# Designing a minibinder for an Actinomyces GNAT-family toxin

Our target is the GNAT-family toxin component of a putative toxin-antitoxin system from Actinomyces.

Target sequence: MTTPPSGEPPEQLSVRPLRADDDASSFSCGYATLDTWLHKHAWNSQRRRTAATQVLLADTAEPAGHSPILGYYSLASTSITTDELPRRLSRGQIAVLPAILLARLAVDQRLHGRGVGGALLSHAVRTADHAGRVVAARLLVVDAIDDQAASFYQHHGFIPLSRGHSRRRLAAVISHLI

Starting minibinder, 65 residues: MEAEYALVLIERRLGGEEKHLIRFYPRGSPKIREDMEELRREEPEAEHLFEIFDEKGDRRLERRR

Here is the predicted structure of the unmutated complex.
Amino acid sequence: MTTPPSGEPPEQLSVRPLRADDDASSFSCGYATLDTWLHKHAWNSQRRRTAATQVLLADTAEPAGHSPILGYYSLASTSITTDELPRRLSRGQIAVLPAILLARLAVDQRLHGRGVGGALLSHAVRTADHAGRVVAARLLVVDAIDDQAASFYQHHGFIPLSRGHSRRRLAAVISHLI
Amino acid sequence: MEAEYALVLIERRLGGEEKHLIRFYPRGSPKIREDMEELRREEPEAEHLFEIFDEKGDRRLERRR
């Protein structure tokens, strides 16, 4: 056993599916709409399978449901037409493509500036990859809440779609993000 | 410059649960490698994925299995 340099262990978080007894009450990411959705709608969407939410929690030895939610993302199914896509995304594809939507991704303000958004996005992309292998979805589509979010997704390899759609909708081939 | 990295670990077991963890480390910490080796020793039959991100969320270092 070696003496730790700083005397403190690294902080650890875990990601898992949202459960009915998870406590979202303290979650605040800086966007009221994303806060409200987690507080009031996420569990019902989980039950009805209209959105699948994964939550980021502090992972100590505590039982589940005792840690505050510190981040989340939601996946859903969608479809997209090839005329909405740039050529490099639509080449060799049928006219209407099944896709996975990353509908929401949010990190609590307590964790801002620490790279958590990118790590949570990587987890979401890998989850979408597994799902896309089951339901034959090649693309991951995101709706950015504002220009800052759109820039974040572009930085991570997503490509903005045409002006005929929301100007903040972006997409990527899932396997290119891994 | 203060930098923290997150490590995503995915463990797969036959018929078992997966663990999906994110840990924060000081930039350049030897603890990242030590923890990766320890996890592989503790669960040698699991599939491990290690991704390292900087404080901006950019993937930086090699991934290990």

The target's site includes a strand from E11 to V15, a loop carrying R114 and G115, and a helix running through V116 to R126, with H155 and H156 nearby. The binder's second strand pairs with the target strand through backbone hydrogen bonds, while its third lies against the helix. Every structure and effect on binding here is computed, not measured.

1. In the starting design, binder F24 rests against target E11, L13, R114 and V116, while binder G57 and D58 hydrogen-bond to target H156 and H155. Does F24W/G57L/D58Y damage the interface? Yes, binding likely suffers badly. No reliable complex emerges. All three side chains grow, so crowding is plausible. The starting design remains the current lead.

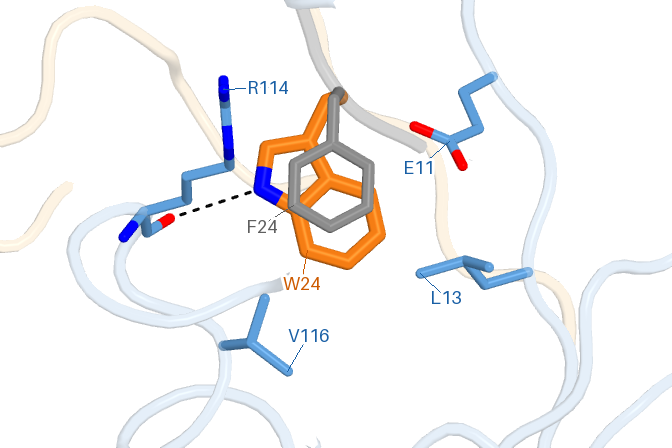
F24W beside target E11, L13, R114 and V116, with the old side chain gray, the new one orange and target residues blue. Dashes in these pictures mark polar contacts in a single prediction; some don't hold up in repeat predictions, and the text doesn't count them.

2. Binder L21 touches target Q12 and S14, and binder E51 hydrogen-bonds to target S122 and forms a salt bridge with R126. Should L21M/E51R go into affinity maturation? No, it is predicted to undermine binding. The binder's placement becomes uncertain, perhaps because a positive charge now faces target R126.

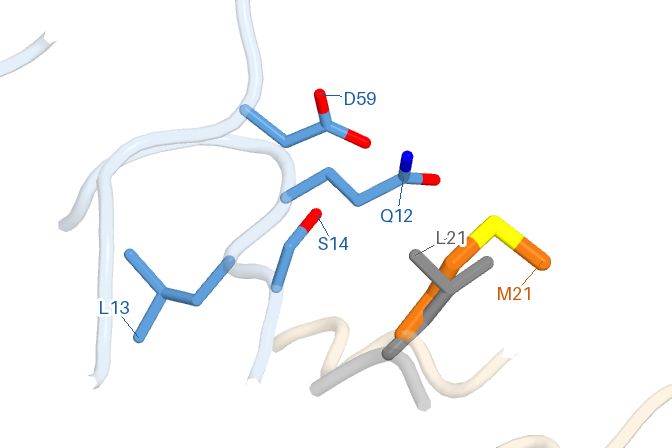
L21M beside target Q12, L13, S14 and D59.

3. Binder K56 grazes target G115, binder R59 sits near the like charge of target R126, and binder R63 has no lasting contact. Does K56D/R59L/R63Y weaken or strengthen binding? It weakens predicted binding. Removing a repulsion sounds helpful, but there is no dependable structure to explain why this combination loses.

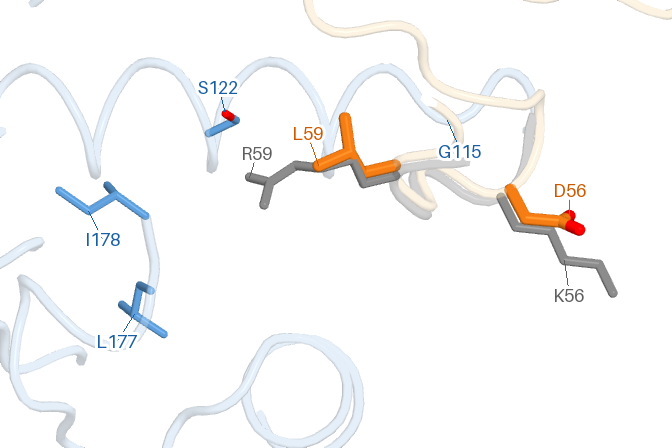
R59L and K56D with target G115, S122, L177 and I178.

4. Binder L21, L49 and D58 meet the target's strand, R126 and H155, respectively. How would you characterise L21F/L49Y/D58E? As neutral: modelled binding is about the same, and the current lead stays. Binder F21 still touches target Q12, binder Y49 only brushes target R126, and binder E58 keeps the hydrogen bond to target H155, suggesting that either acid serves there.

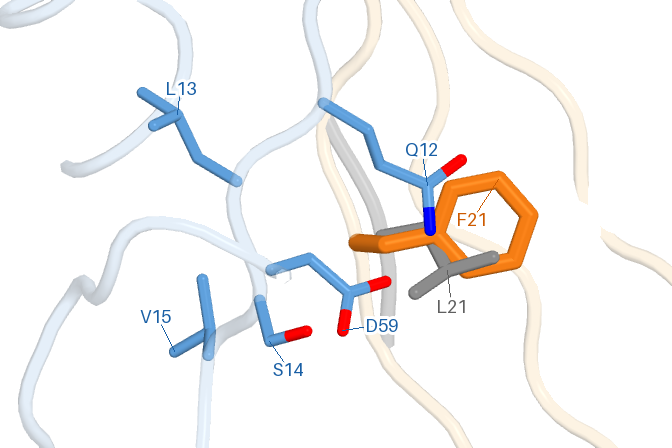
L21F beside target Q12 through V15 and D59.

5. Binder Y25 leans on target P10, and binder L49, in the third strand, on target R126. Is Y25F/L49P harmful to the interface? Yes, binding likely suffers. The bound arrangement is unresolved. Proline lacks a backbone amide hydrogen and may disturb the strand, though the lost tyrosine hydroxyl could also matter.

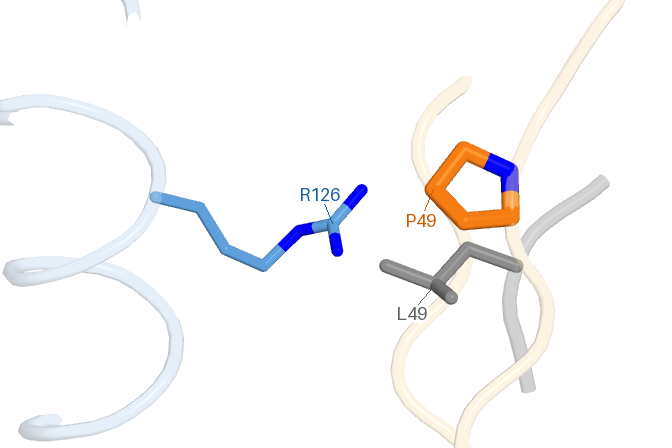
L49P beside target R126.

6. Binder F24 covers target L13 and V116, binder K31 skims target P10, and binder F53 lies on target G118, A119 and S122. Should we carry F24D/K31F/F53Y forward? No, predicted binding falls sharply. No trustworthy complex results. Burying an aspartate against hydrophobic residues is probably costly, and tyrosine's hydroxyl may fit poorly against the helix.

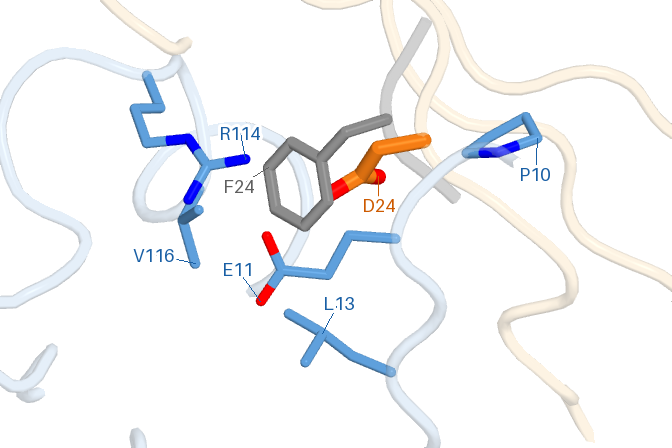
F24D, laid onto the earlier design's pose, with target P10, E11, L13, R114 and V116.

7. Binder K31, in the helix, hardly reaches target P10, whereas binder E51 engages target S122 and R126. Does K31W/E51Q loosen or tighten binding? It is predicted to loosen it. The new contacts are uncertain. Glutamine cannot keep the salt bridge, but the bulky tryptophan could equally be responsible.

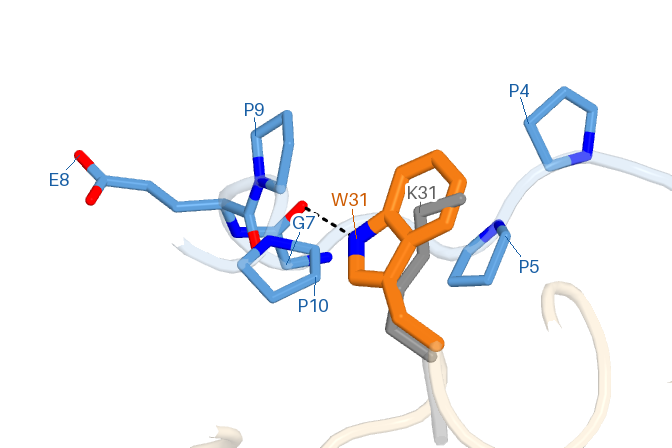
K31W near target P4, P5 and G7 through P10.

8. Binder R23 hydrogen-bonds to target Q12, while binder D54 and E55 lie by target R114 and G115, with E55 making a backbone hydrogen bond. What is the effect of R23N/D54W/E55K? Very unfavourable: computed binding drops steeply. Without a credible complex, we can only suppose that asparagine is too short for target Q12, or that the binder's loop, now more positive, repels target R114.

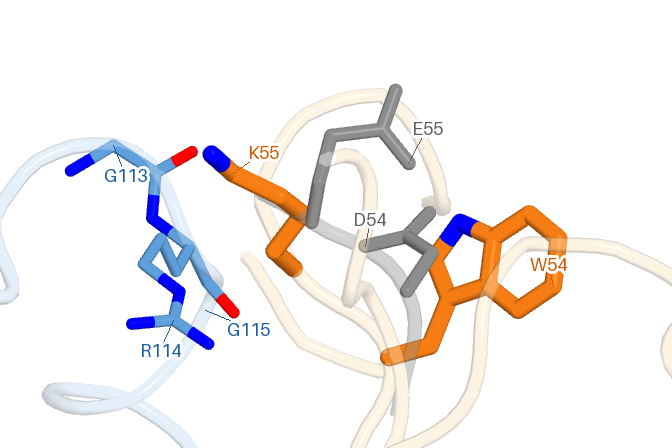
E55K and D54W, laid onto the earlier design's pose, with target G113, R114 and G115.

9. Binder E11, in the first strand, has no regular partner, and binder K31 only skims target P10. Does E11F/K31L damage the interface? No, it likely benefits binding greatly. Binder F11 settles against target H123 and R126, while binder L31 makes no lasting contact. Binder L7 and L9 also reach target V116 and H123, respectively, so drawing the first strand into the interface may explain the gain. This candidate becomes the current lead.

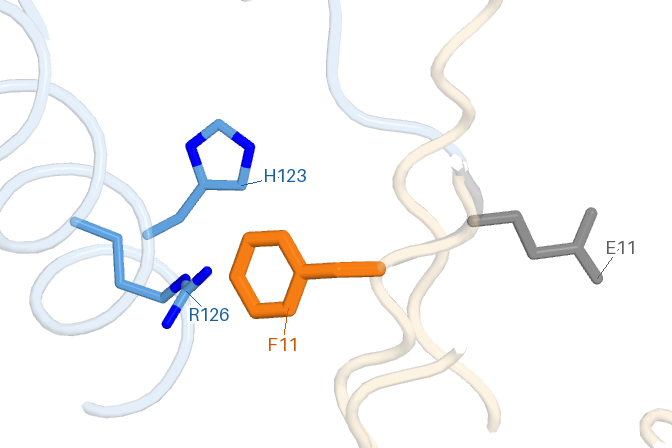
E11F with target H123 and R126, the old binder laid onto the new pose.

10. Binder F24 still nestles among target E11, L13, R114 and V116, and binder E55 shares a backbone hydrogen bond with target G115. Does F24V/E55Y belong in affinity maturation? No, it seems to undermine predicted binding severely. Binder V24 keeps only the backbone bond to target E11, and binder Y55 merely grazes target G115. The binder shifts, gaining some contacts but losing target H155. Valine may be too small for this spot.

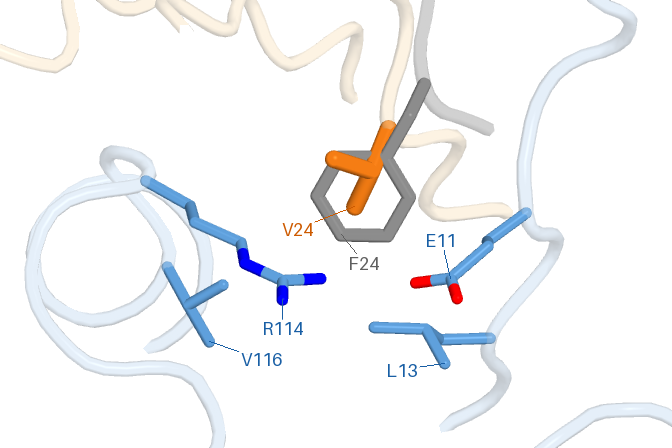
F24V among target E11, L13, R114 and V116.

11. In the current lead, binder E4 has no persistent contact, while binder R23 lies along target Q12 and hydrogen-bonds to it. Does E4Y/R23Y weaken or strengthen binding? It weakens it greatly in the prediction. The binder cannot be placed reliably. A rigid ring may be a poor substitute for arginine's flexible reach, though E4Y could contribute.

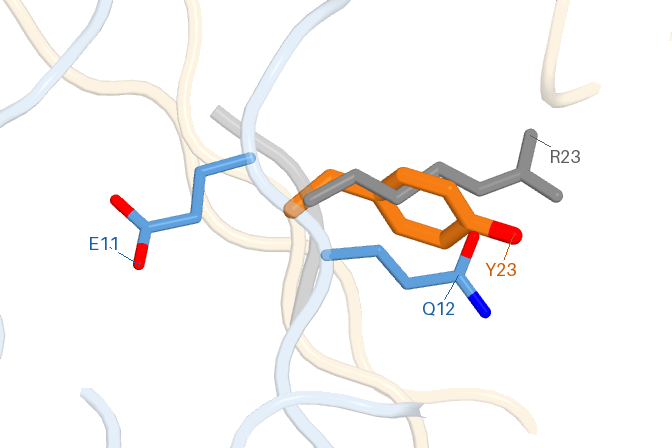
R23Y beside target E11 and Q12.

12. Binder L7 touches target G115 and V116, binder E51 meets target S122 and R126, and binder E55 bonds to target G115. How would you describe L7W/E51H/E55T? As neutral: expected binding hardly moves, and we keep the current lead. The binder shifts, bringing its W7 onto target G118 and A119. Binder H51 hydrogen-bonds to target R126, and binder T55 gives up the backbone bond and brushes target H155. New contacts apparently offset lost ones, so neither glutamate seems indispensable.

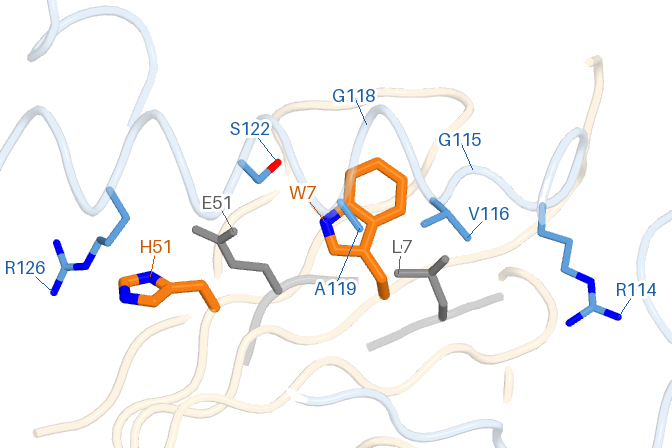
L7W and E51H with target G115, V116, G118, A119, S122 and R126.

13. Binder R23 holds target Q12, and its neighbour F24 spans target E11, L13, R114 and V116. Would R23H/F24L hurt the interface? Yes, binding likely suffers heavily. Binder H23 touches target P10 and Q12 without the hydrogen bond, and binder L24 loses target R114 while keeping its other partners. Either loss could account for the decline.

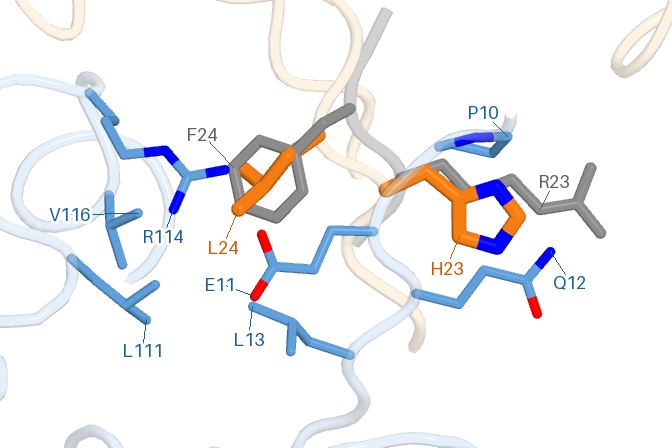
F24L and R23H with target P10 through L13, R114 and V116.

14. Binder L7 sits on target G115 and V116, binder F24 reaches from the target's strand to its R114 and V116, and binder E34, in the helix, has no stable contact. Should L7P/F24I/E34R go forward? Yes, it is predicted to boost binding, and it becomes the current lead. Binder P7 meets target R114 and G115. Binder I24 keeps the backbone bond and touches target R114 and V116, while binder R34 stays unengaged. The binder's Y5 also reaches target R114, its L9 reaches target S122, and its K19 forms a salt bridge with target D59. Closer packing around target R114 may help, but no single change can take the credit.

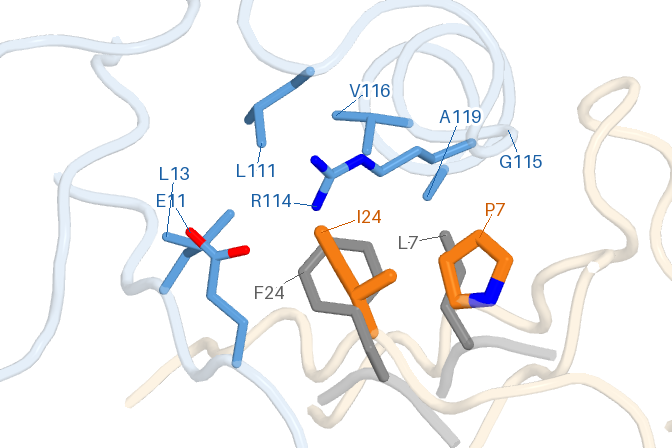
F24I and L7P with target E11, L13, R114, G115, V116 and A119.

15. Binder Y5 now rests on target R114, and binder R23 touches target P10 and hydrogen-bonds to Q12. Is binding weaker or stronger with Y5L/R23F? Much weaker, as modelled. Both new side chains keep their packing partners, but phenylalanine cannot make the hydrogen bond. Each candidate so far that replaces binder R23 fares far worse, which points to that residue, although it never changes alone.

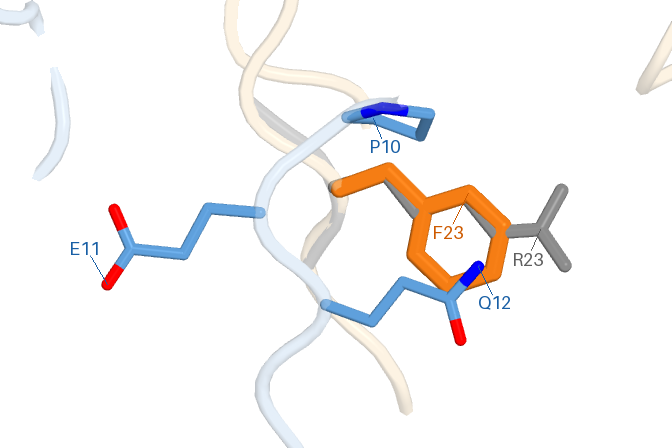
R23F beside target P10, E11 and Q12.

16. Binder F11 lies against target H123 and R126, and binder R63, in the fourth strand, sits near that same positive arginine. What do you make of F11Q/R63I? It is favourable: predicted binding improves, giving us a new current lead. Binder Q11 only brushes those two target residues, and binder I63 has no firm contact. Binder H20 gains packing with target V15, while the salt bridge to target D59 goes. Relief of repulsion may explain the gain, and the ring at binder position 11 appears dispensable.

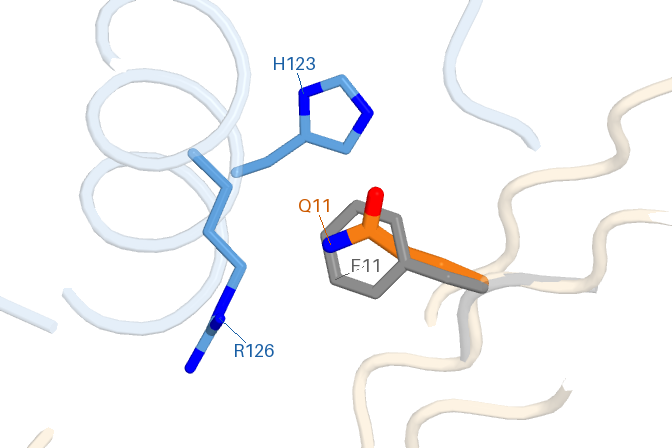
F11Q beside target H123 and R126.

17. Binder Y5 leans on target R114, and binder I24 on target R114 and V116. Does Y5R/I24F damage the interface? Yes, binding likely suffers. Binder F24 regains its old contacts, but binder R5 scarcely reaches target E11 and R114, and binder P7 loses that arginine too. Since phenylalanine serves in earlier leads, the likelier cause is trading a ring for a positive charge beside target R114.

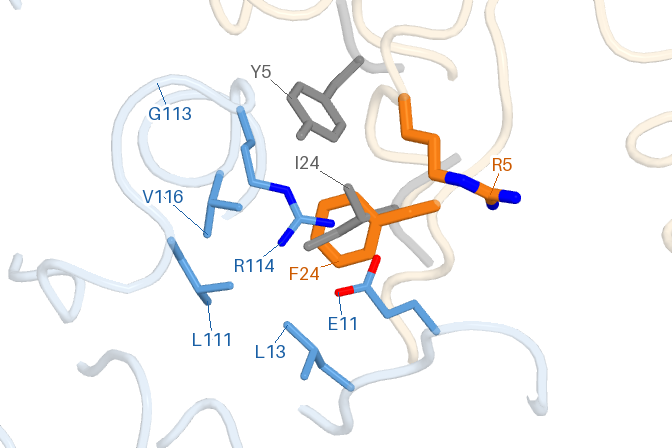
I24F and Y5R with target E11, L13, R114 and V116.

The best design is candidate 16, which carries L7P/E11Q/F24I/K31L/E34R/R63I and is predicted to bind far better than the start, with a confidently modelled interface.

Final sequence: MEAEYAPVLIQRRLGGEEKHLIRIYPRGSPLIRRDMEELRREEPEAEHLFEIFDEKGDRRLEIRR

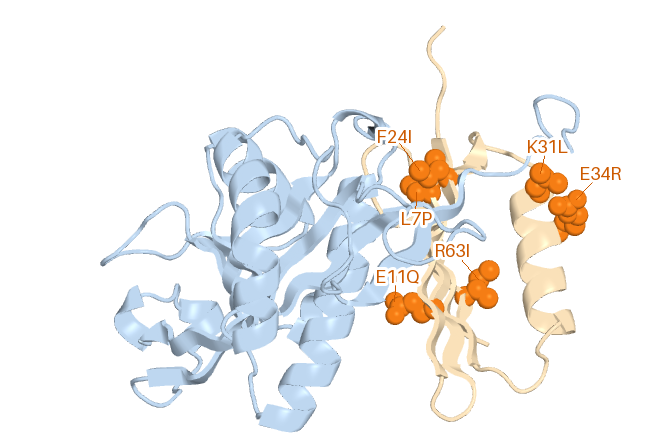
The whole final complex, with the target pale blue, the binder pale orange and side chains that differ from the start as orange spheres.

So what does this target want? Because the changes come in groups, our answers for single positions are inferences. The predictions favour a binder strand whose H20, I22 and residue 24 pair with the backbone of target V15, L13 and E11. They favour arginine at binder position 23, hydrogen-bonded to target Q12, and isoleucine or phenylalanine at binder position 24, reaching both target R114 and V116. Uncharged binder residues such as Y5 and P7 complete the packing around target R114.

Along the target's helix, the favoured design lays hydrophobic L9 and F53 over the surface from target G118 to H123. It offers target R126 a polar partner at binder position 51, where glutamate serves and histidine is tolerated in one combination. Binder positions 11 and 63 are uncharged, and an acid at 58 meets target H155.

The predictions argue against replacing binder R23, against aspartate, tryptophan, valine or leucine at binder position 24, against proline at 49, and against adding positive charge opposite target R114 or R126.